User: The target is a DUF2769 domain-containing protein from Methanosarcina: MGRDSSTKEKGSVTHGNKNITSEKCTDFTVPYVGENISRCKCPECPVQADSPCAQDKIKSSREAMEYMPAGDIPYPEYIPGVYCAKGKSQCKDLNFDRQCICDSCDVWKEYGLKDADPNNHFCQHGRAT

The starting antibody Fv, with heavy (HC) and light (LC) chains each numbered sequentially, is: VH: QITLKESGPTLVKPTQTLTLTCTFSGFSLKKSFVLVSWIRQPPGKALEWLASIDLPDRKFNNPSLKSRLTVTKDTSKNQVVLTMTNMDPVDTATYYCARAGLTISALQALDIWGQGTLVTVSS VL: DIQMTQSPSSLSTSVGDRVTITCRASQDISDELAWYQQKPGKAPKLLIYAADNLASGVASRFSGSGSGTDFTFTISSLQPEDVATYFCQQSDFKSRTFGQGTKLEIK

Backbone model:
């Protein structure tokens, strides 16, 4: 059931509610927190597979991302993922012709990002809005 | 409960290479976002930062020593290793490893230190 | 390549007195500065991080302030167990330069 509509009104009062676990009703803001980092599928994404820049980060951080405590907020530069929350990748060697796998990501599904802009390839286009 | 311990030789001859190992207990390097630093302190003198290593294995060396220092990480052994070449009597010091968390809500400072190991460089 | 200049190099004062130690960075380091206490024969202990945040389990008589290039460490009422050497440090992940230290003694 969840939040399939952009009109879902959890925290519908003011935009002072940023970074609470509730969604804003008119945008697709994904909180940058350990819960979403640990669920992120970007480390497995073909877009990053041939990037030495991304693979170095993924190789050294995969388990740390997977076991991230829910309340942790790591510095974004260490995380090869959650671009839907933090914006474009800093890696210059991603292959954007490869298949994006956002539709298999629980974060993407939970926050309804198929209806966002952008709705995939956040590593290329920036965070969801 | 979280501890760091330095190990390696306590006596080294001039020109030899020093290799020190920092072993972590109570947390996993592989499962944690941390930065590990090596610091030394000559007897009765100030602390001097040597080198650091983080995820995804970025390395930062003190510029005054950078050609002599190599820092590496072995997550399967939960260890960080410092190598310092061409040792000289002026390098006699207590060598520490220490860690900092890499989270916005946590410490960027060195919150956990090993006990230190004295390395003497002498003929 | 940042230098941290700490003053005074030593200080002798009485129990109950207010102690002030300063640290100056050669460049703007924002609030990325830490203070450590080191007792003889022991590893340093973190007291203050990010210029003015008290580390867990540290007594409230310790405090820090400043940003940019000029930083201050204060002990509001000196206690006998505070006899130690105090170090400031740039706490940036790219560079972790220490000050020269301040040796604190009780008269």
């Amino acid at each position: 059931m969840g939040r399939d509509s952009s009109t879902k009104e959890k925290g519908s009062v003011t935009h002072g509610n940023k970074n609470i676990t509730s969604e804003k009703c008119t945008d697709f803001t994904v909180p940058y927190v350990g819960e979403n980092i640990s669920r992120c599928k970007c480390p497995e994404c073909p877009v990053q597979a041939d990037s030495p820049c991304a693979q170095d980060k993924i190789k050294s951080s995969r388990e740390a991302m997977e076991y991230m405590p829910a309340g942790d907020i790591p510095y974004p530069e260490y995380i090869p993922g959650v671009y839907c929350a933090k914006g474009k990748s800093q890696c210059k060697d991603l292959n954007f012709d490869r298949q994006c796998i956002c539709d298999s990501c629980d974060v993407w599904k939970e926050y309804g990002l198929k209806d966002a802009d952008p709705n995939n390839h956040f590593c290329q286009h920036g965070r969801a809005t | 409960q979280i501890t760091l311990k330095e190990s390696g030789p306590t006596l080294v001859k001039p020109t030899q290479t020093l290799t020190l190992t920092c072993t972590f207990s109570g947390f996993s390097l592989k499962k944690s976002f941390v930065l590990v630093s090596w610091i030394r302190q000559p007897p009765g003198k100030a602390l001097e930062w040597l080198a650091s290593i983080d995820l995804p294995d970025r390395k930062f060396n003190n510029p005054s020593l950078k050609s002599r220092l190599t820092v590496t990480k072995d997550t399967s052994k939960n260890q960080v290793v410092l190598t310092m070449t061409n040792m000289d009597p002026v390098d006699t010091a207590t060598y520490y490893c220490a860690r900092a968390g890499l989270t916005i809500s946590a410490l960027q400072a060195l919150d956990i230190w090993g006990q230190g190991t004295l390395v003497t460089v002498s003929s | 390549d940042i230098q941290m200049t700490q003053s005074p190099s030593s200080l002798s004062t009485s129990v109950g007195d207010r102690v002030t130690i300063t640290c100056r960075a050669s460049q703007d380091i924002s609030d990325e500065l830490a203070w450590y206490q080191q007792k003889p024969g022991k590893a340093p202990k973190l007291l203050i991080y990010a210029a003015d945040n008290l580390a867990s389990g540290v007594a409230s008589r310790f405090s820090g302030s400043g940003s940019g290039t000029d930083f201050t460490f204060t002990i509001s009422s000196l206690q006998p167990e505070d006899v130690a050497t105090y170090f400031c440090q740039q706490s940036d992940f790219k560079s972790r330069t220490f000050g020269q230290g301040t040796k604190l003694e009780i008269k």

Model: All structures and binding outcomes here are computed by a model, not measured.

User: What does HC Pro56→Gly do in the first round?

Model: It is predicted to improve binding and gives the new working design. Either residue only grazes target Ser60, but HC Leu55 now rests against target Ser61 and Tyr78, while HC Arg58 stops packing against that tyrosine. Glycine may let CDR-H2 settle differently.

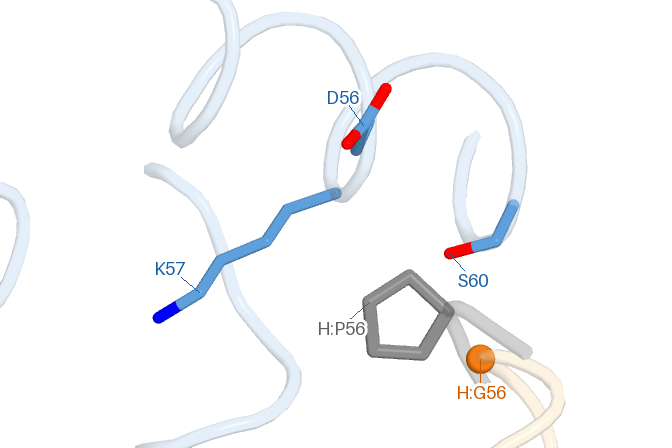
HC Pro56→Gly, with the old residue gray, the new one orange, and target Asp56, Lys57 and Ser60 blue. Only one of the repeated predictions is pictured each time, with dashes for its possible hydrogen bonds; a bond that most other predictions lack is treated as absent in the text.

User: What about HC Lys31→Asn, Thr103→Gln and Ile104→Leu?

Model: Predicted affinity falls sharply. The original residues contact target Glu63, Tyr67 and the loop from Asp72 to Tyr75. The variant cannot be placed reliably, and no single mutation can be blamed.

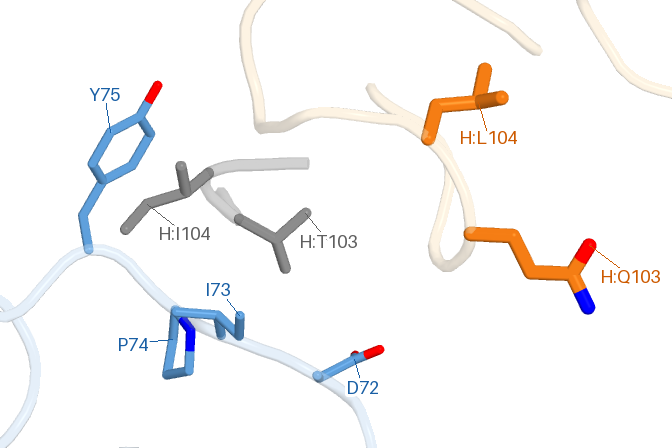
HC Thr103→Gln and Ile104→Leu, overlaid on the earlier pose beside target Asp72 to Tyr75.

User: And HC Ser32→Gln and Phe33→Met with LC Phe93→Tyr?

Model: This variant is far less likely to bind, by the model, and its pose is uncertain. HC Phe33 normally nestles among target Ala64, Met65, Met68, Pro74 and Tyr78. Methionine may fill this hydrophobic patch poorly, though the other mutations could contribute.

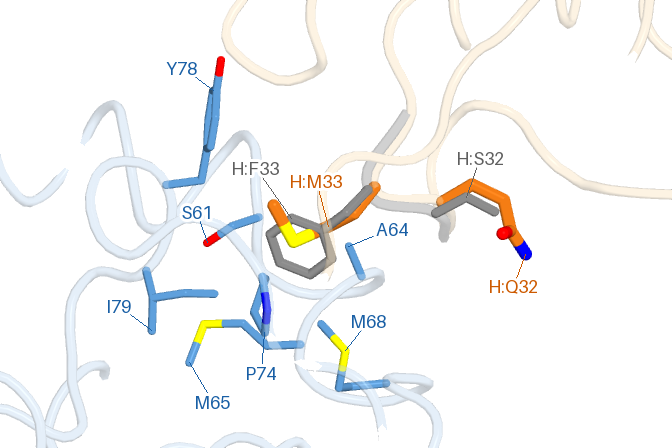
HC Ser32→Gln and Phe33→Met, overlaid on the earlier pose near target Met65, Met68 and Tyr78.

User: How does HC Gly56→Phe fare?

Model: Predicted binding is about the same, so glycine stays. The ring reaches target Lys57, Ser60 and Tyr78, but HC Leu55 loses its packing, so gains and losses may cancel.

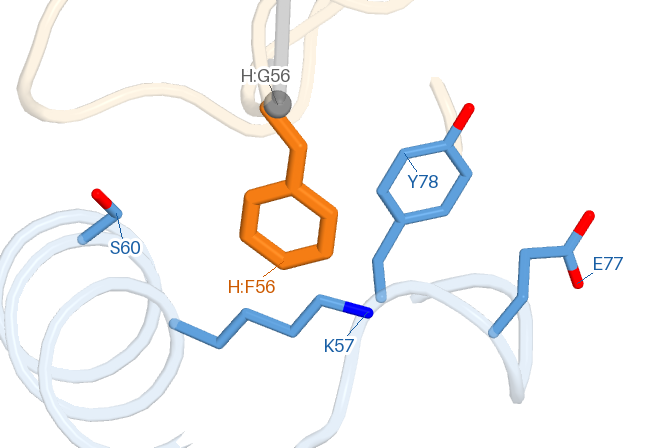
HC Gly56→Phe near target Lys57, Ser60 and Tyr78, with the old binder overlaid on the new pose.

User: What about HC Lys30→Asn, Phe33→Val and Gln108→Met?

Model: They are expected to hurt greatly, leaving no dependable pose. The replaced residues supply a salt bridge to target Glu63, the ring in the hydrophobic patch and packing against target Tyr75. Losing the ring is again a plausible but unproven cause.

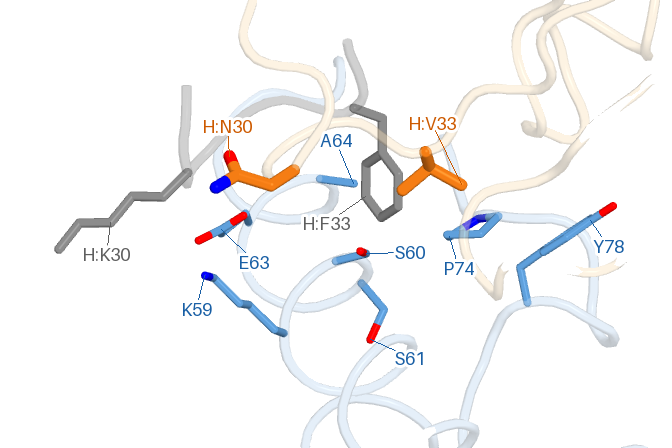
HC Lys30→Asn and Phe33→Val near target Glu63, Ala64, Pro74 and Tyr78.

User: And HC Asp54→Tyr?

Model: The modelled interaction gets much weaker. This CDR-H2 aspartate hydrogen-bonds to target Tyr78, and a bulky ring probably cannot stand in for its compact carboxylate. There is no trustworthy pose to confirm that.

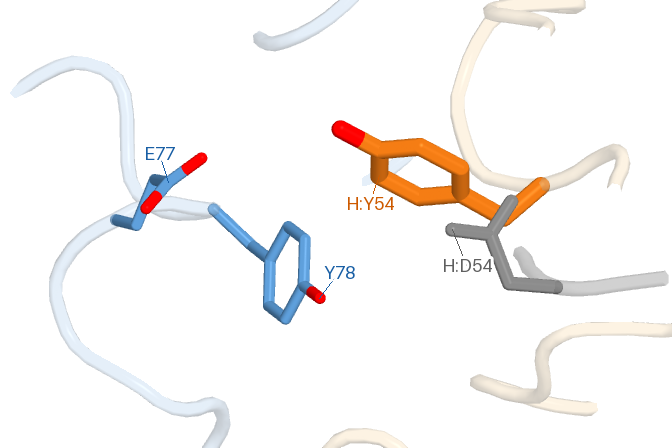
HC Asp54→Tyr beside target Glu77 and Tyr78.

User: What if HC Gly56→Phe comes with HC Ile104→Gln and Gln108→Asn?

Model: Predicted affinity rises, and all three enter the working design. HC Phe56 again meets target Lys57, Ser60 and Tyr78. In CDR-H3, Gln104 keeps the backbone hydrogen bond to target Ile73 but leaves target Tyr75, which HC Asn108 still touches. Since the phenylalanine alone is neutral, the CDR-H3 mutations probably matter, perhaps in combination with it.

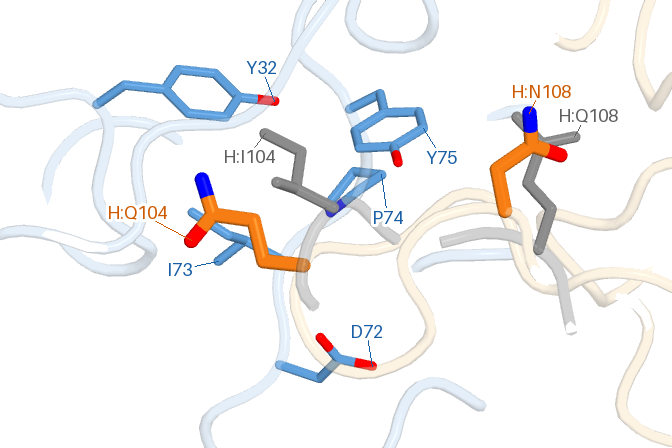
HC Ile104→Gln and Gln108→Asn beside target Asp72 to Tyr75.

User: What does HC Lys31→Asp do?

Model: It is predicted to impair binding. This CDR-H1 position loses its hydrogen bond to target Tyr67 and brings negative charge near target Glu63, whose salt bridge to HC Lys30 also disappears. Repulsion is a likely explanation.

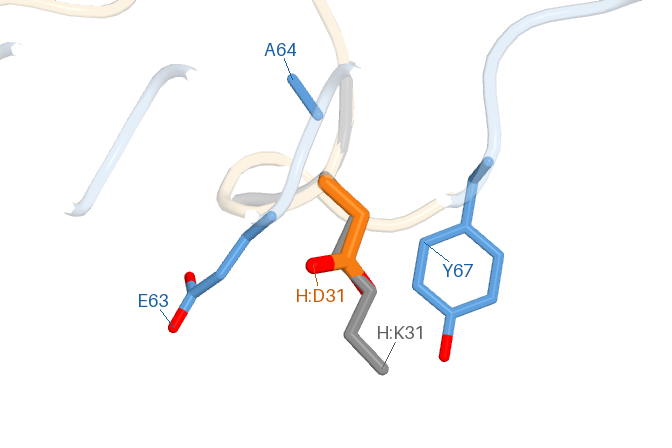
HC Lys31→Asp near target Glu63, Ala64 and Tyr67.

User: How about HC Arg58→Glu with LC Phe93→Ile?

Model: The modelled interaction gets stronger, and both are carried forward. HC position 58 gives up its hydrogen bond to target Tyr78, while LC position 93 shifts from target Glu77 to Tyr75, plausibly a better partner for a hydrophobic side chain. HC Leu107 and Asn108 also gain backbone hydrogen bonds to target Tyr75. Neither mutation can be credited alone.

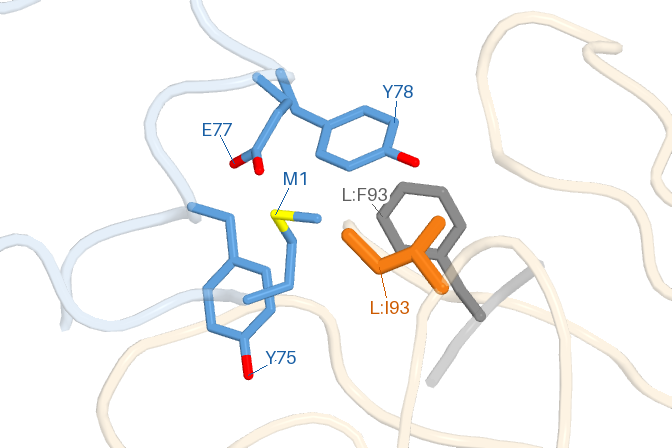
LC Phe93→Ile near target Tyr75, Glu77 and Tyr78.

User: And HC Thr103→Gly?

Model: Predicted affinity falls. Threonine hydrogen-bonds to target Asp72 and lies against target Pro74, whereas glycine only skims that loop and may also loosen CDR-H3.

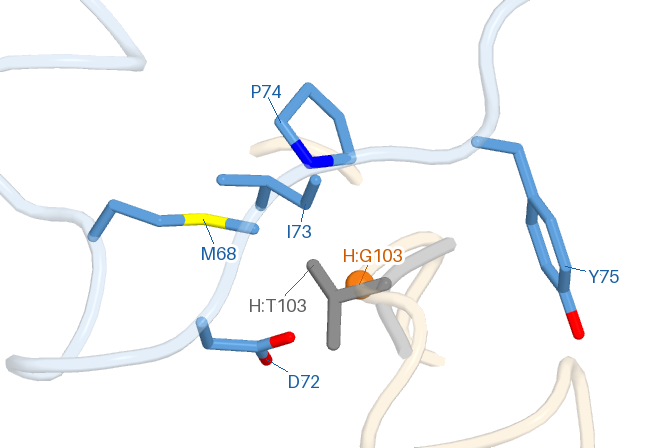
HC Thr103→Gly beside target Met68, Asp72 and Pro74.

User: What does HC Lys30→Asn do by itself?

Model: Predicted binding hardly changes, so lysine stays. The salt bridge to target Glu63 is lost, which suggests it is dispensable.

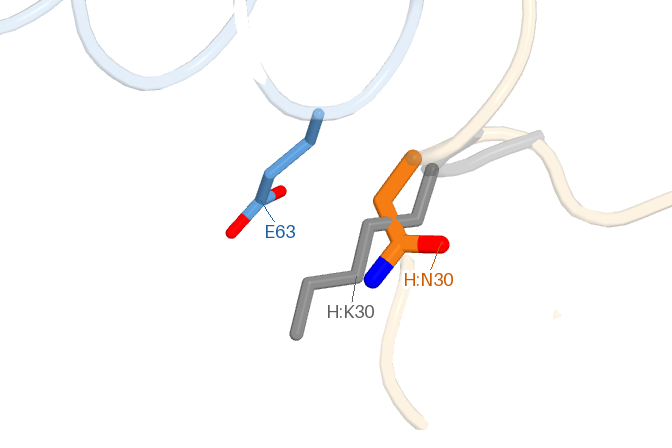
HC Lys30→Asn beside target Glu63.

User: And HC Leu107→Phe?

Model: The model finds little difference in binding, and leucine is kept. A backbone hydrogen bond to target Tyr75 is traded for packing against target Arg3.

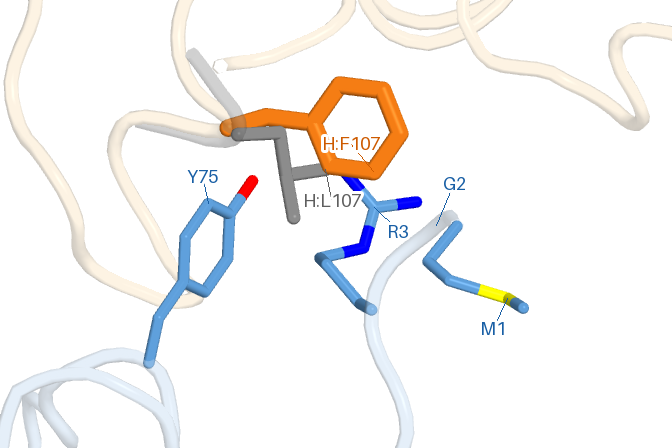
HC Leu107→Phe near target Arg3 and Tyr75.

User: What about HC Asp54→Ile with LC Asp31→Glu and Glu32→Asn?

Model: They are predicted to impair binding severely, with no reliable pose. Neither original LC residue has a stable target contact, so suspicion falls on isoleucine, whose side chain cannot hydrogen-bond to target Tyr78. That fits the HC Asp54→Tyr round, although this round does not isolate it.

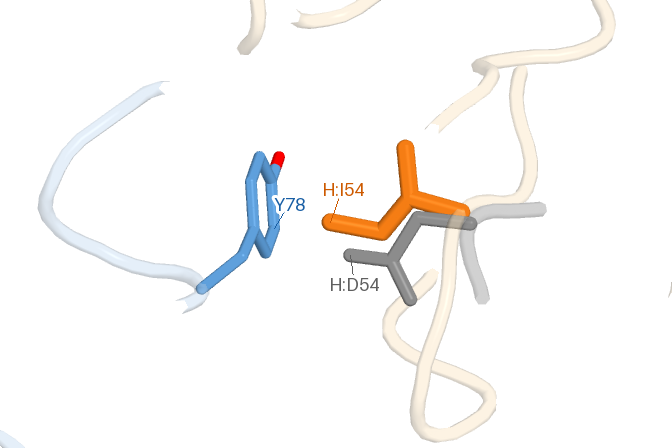
HC Asp54→Ile beside target Tyr78.

User: How does LC Glu32→Leu fare?

Model: Predicted affinity holds level, and the mutation is not adopted. Neither side chain at this CDR-L1 position consistently reaches the target.

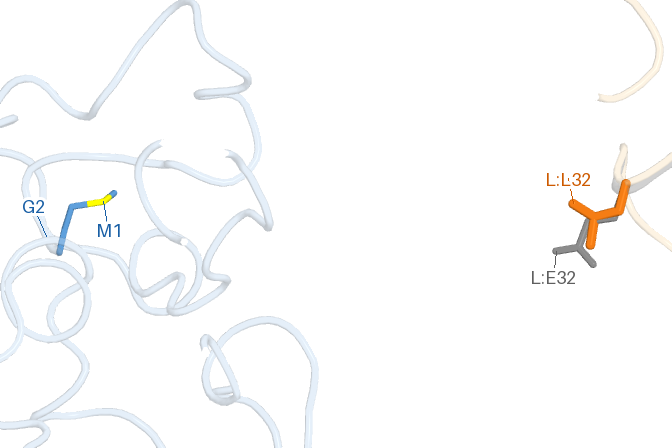
LC Glu32→Leu with target Met1 and Gly2.

User: And HC Leu102→Ile with Ser105→Asn?

Model: The modelled interaction is about as strong, so the working design stands. Both positions keep their backbone hydrogen bonds, to target Tyr75 and Asp72 respectively, which may explain why similar side chains are tolerated.

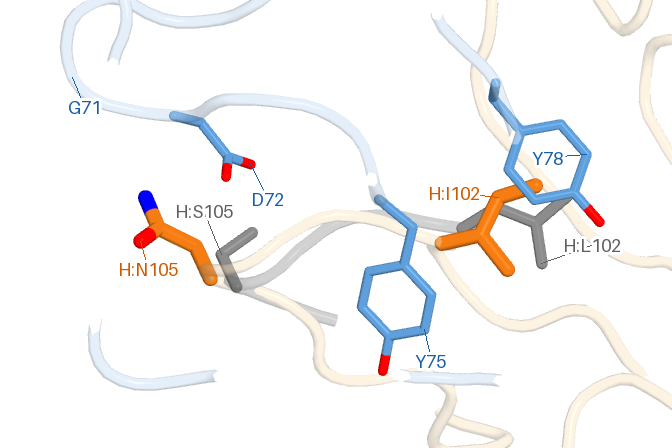
HC Leu102→Ile and Ser105→Asn near target Asp72, Tyr75 and Tyr78.

User: What about HC Lys30→Thr, Ser32→Tyr and Asn108→Lys?

Model: Together they are expected neither to help nor to hurt, and are not kept. HC Thr30 hydrogen-bonds to target Glu63 in place of the salt bridge, and HC Tyr32 leans on target Tyr67. Lost backbone hydrogen bonds from HC positions 107 and 108 to target Tyr75 may offset the gains.

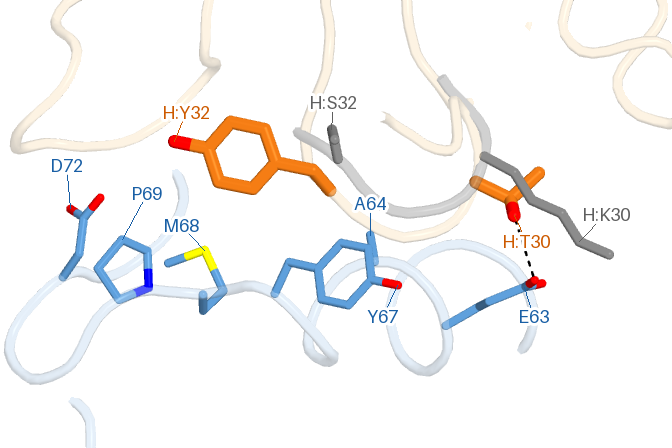
HC Lys30→Thr and Ser32→Tyr near target Glu63, Ala64 and Tyr67.

User: And HC Phe56→Asp with LC Glu32→Asn and Ile93→Phe?

Model: This variant is less likely to bind, by the model. HC Asp56 forms a salt bridge with target Lys57 and a hydrogen bond with target Ser60, but gives up the ring's packing along that helix. LC Phe93 leaves target Tyr75, and LC Asn32 makes no lasting contact. Lost packing may outweigh the new polar bonds.

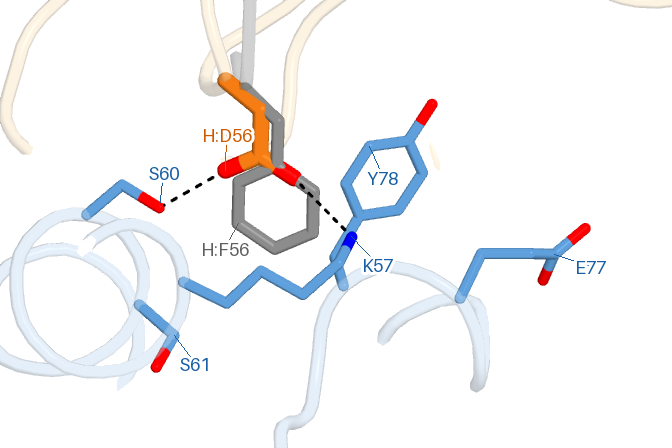
HC Phe56→Asp near target Lys57, Ser60 and Tyr78.

User: Which design is best overall?

Model: The working design with HC Pro56→Phe, Arg58→Glu, Ile104→Gln and Gln108→Asn plus LC Phe93→Ile has a confidently modelled interface and is predicted to bind far better than the start: VH: QITLKESGPTLVKPTQTLTLTCTFSGFSLKKSFVLVSWIRQPPGKALEWLASIDLFDEKFNNPSLKSRLTVTKDTSKNQVVLTMTNMDPVDTATYYCARAGLTQSALNALDIWGQGTLVTVSS VL: DIQMTQSPSSLSTSVGDRVTITCRASQDISDELAWYQQKPGKAPKLLIYAADNLASGVASRFSGSGSGTDFTFTISSLQPEDVATYFCQQSDIKSRTFGQGTKLEIK

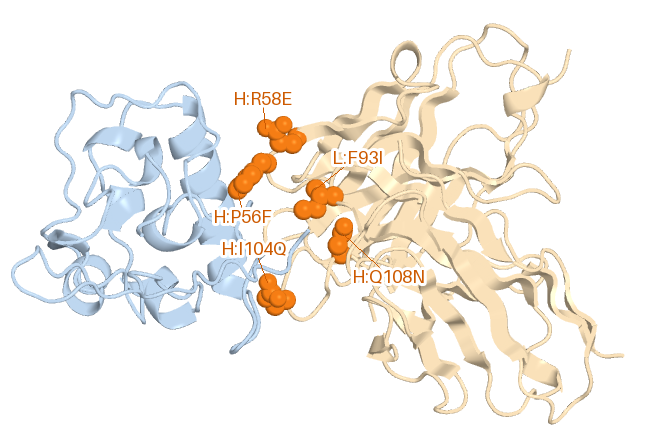
The final complex, with the target pale blue, the binder pale orange and side chains that differ from the start as orange spheres.

User: What does this target want from a binder?

Model: The predictions favor an aromatic ring at HC 33 in the target's hydrophobic patch, though that position is only varied alongside others. They also favor aspartate at HC 54 facing target Tyr78, threonine at HC 103 against target Asp72 and Pro74, and a CDR-H3 backbone hydrogen-bonded along target Asp72 to Tyr75. HC Phe56 with polar Gln104 and Asn108 is favored as a set, as is HC Glu58 with aliphatic LC Ile93.

HC 30, HC 107 and LC 32 tolerate the single mutations tried. The predictions argue against negative charge at HC 31, bulky or hydrophobic replacements at HC 54 and glycine at HC 103.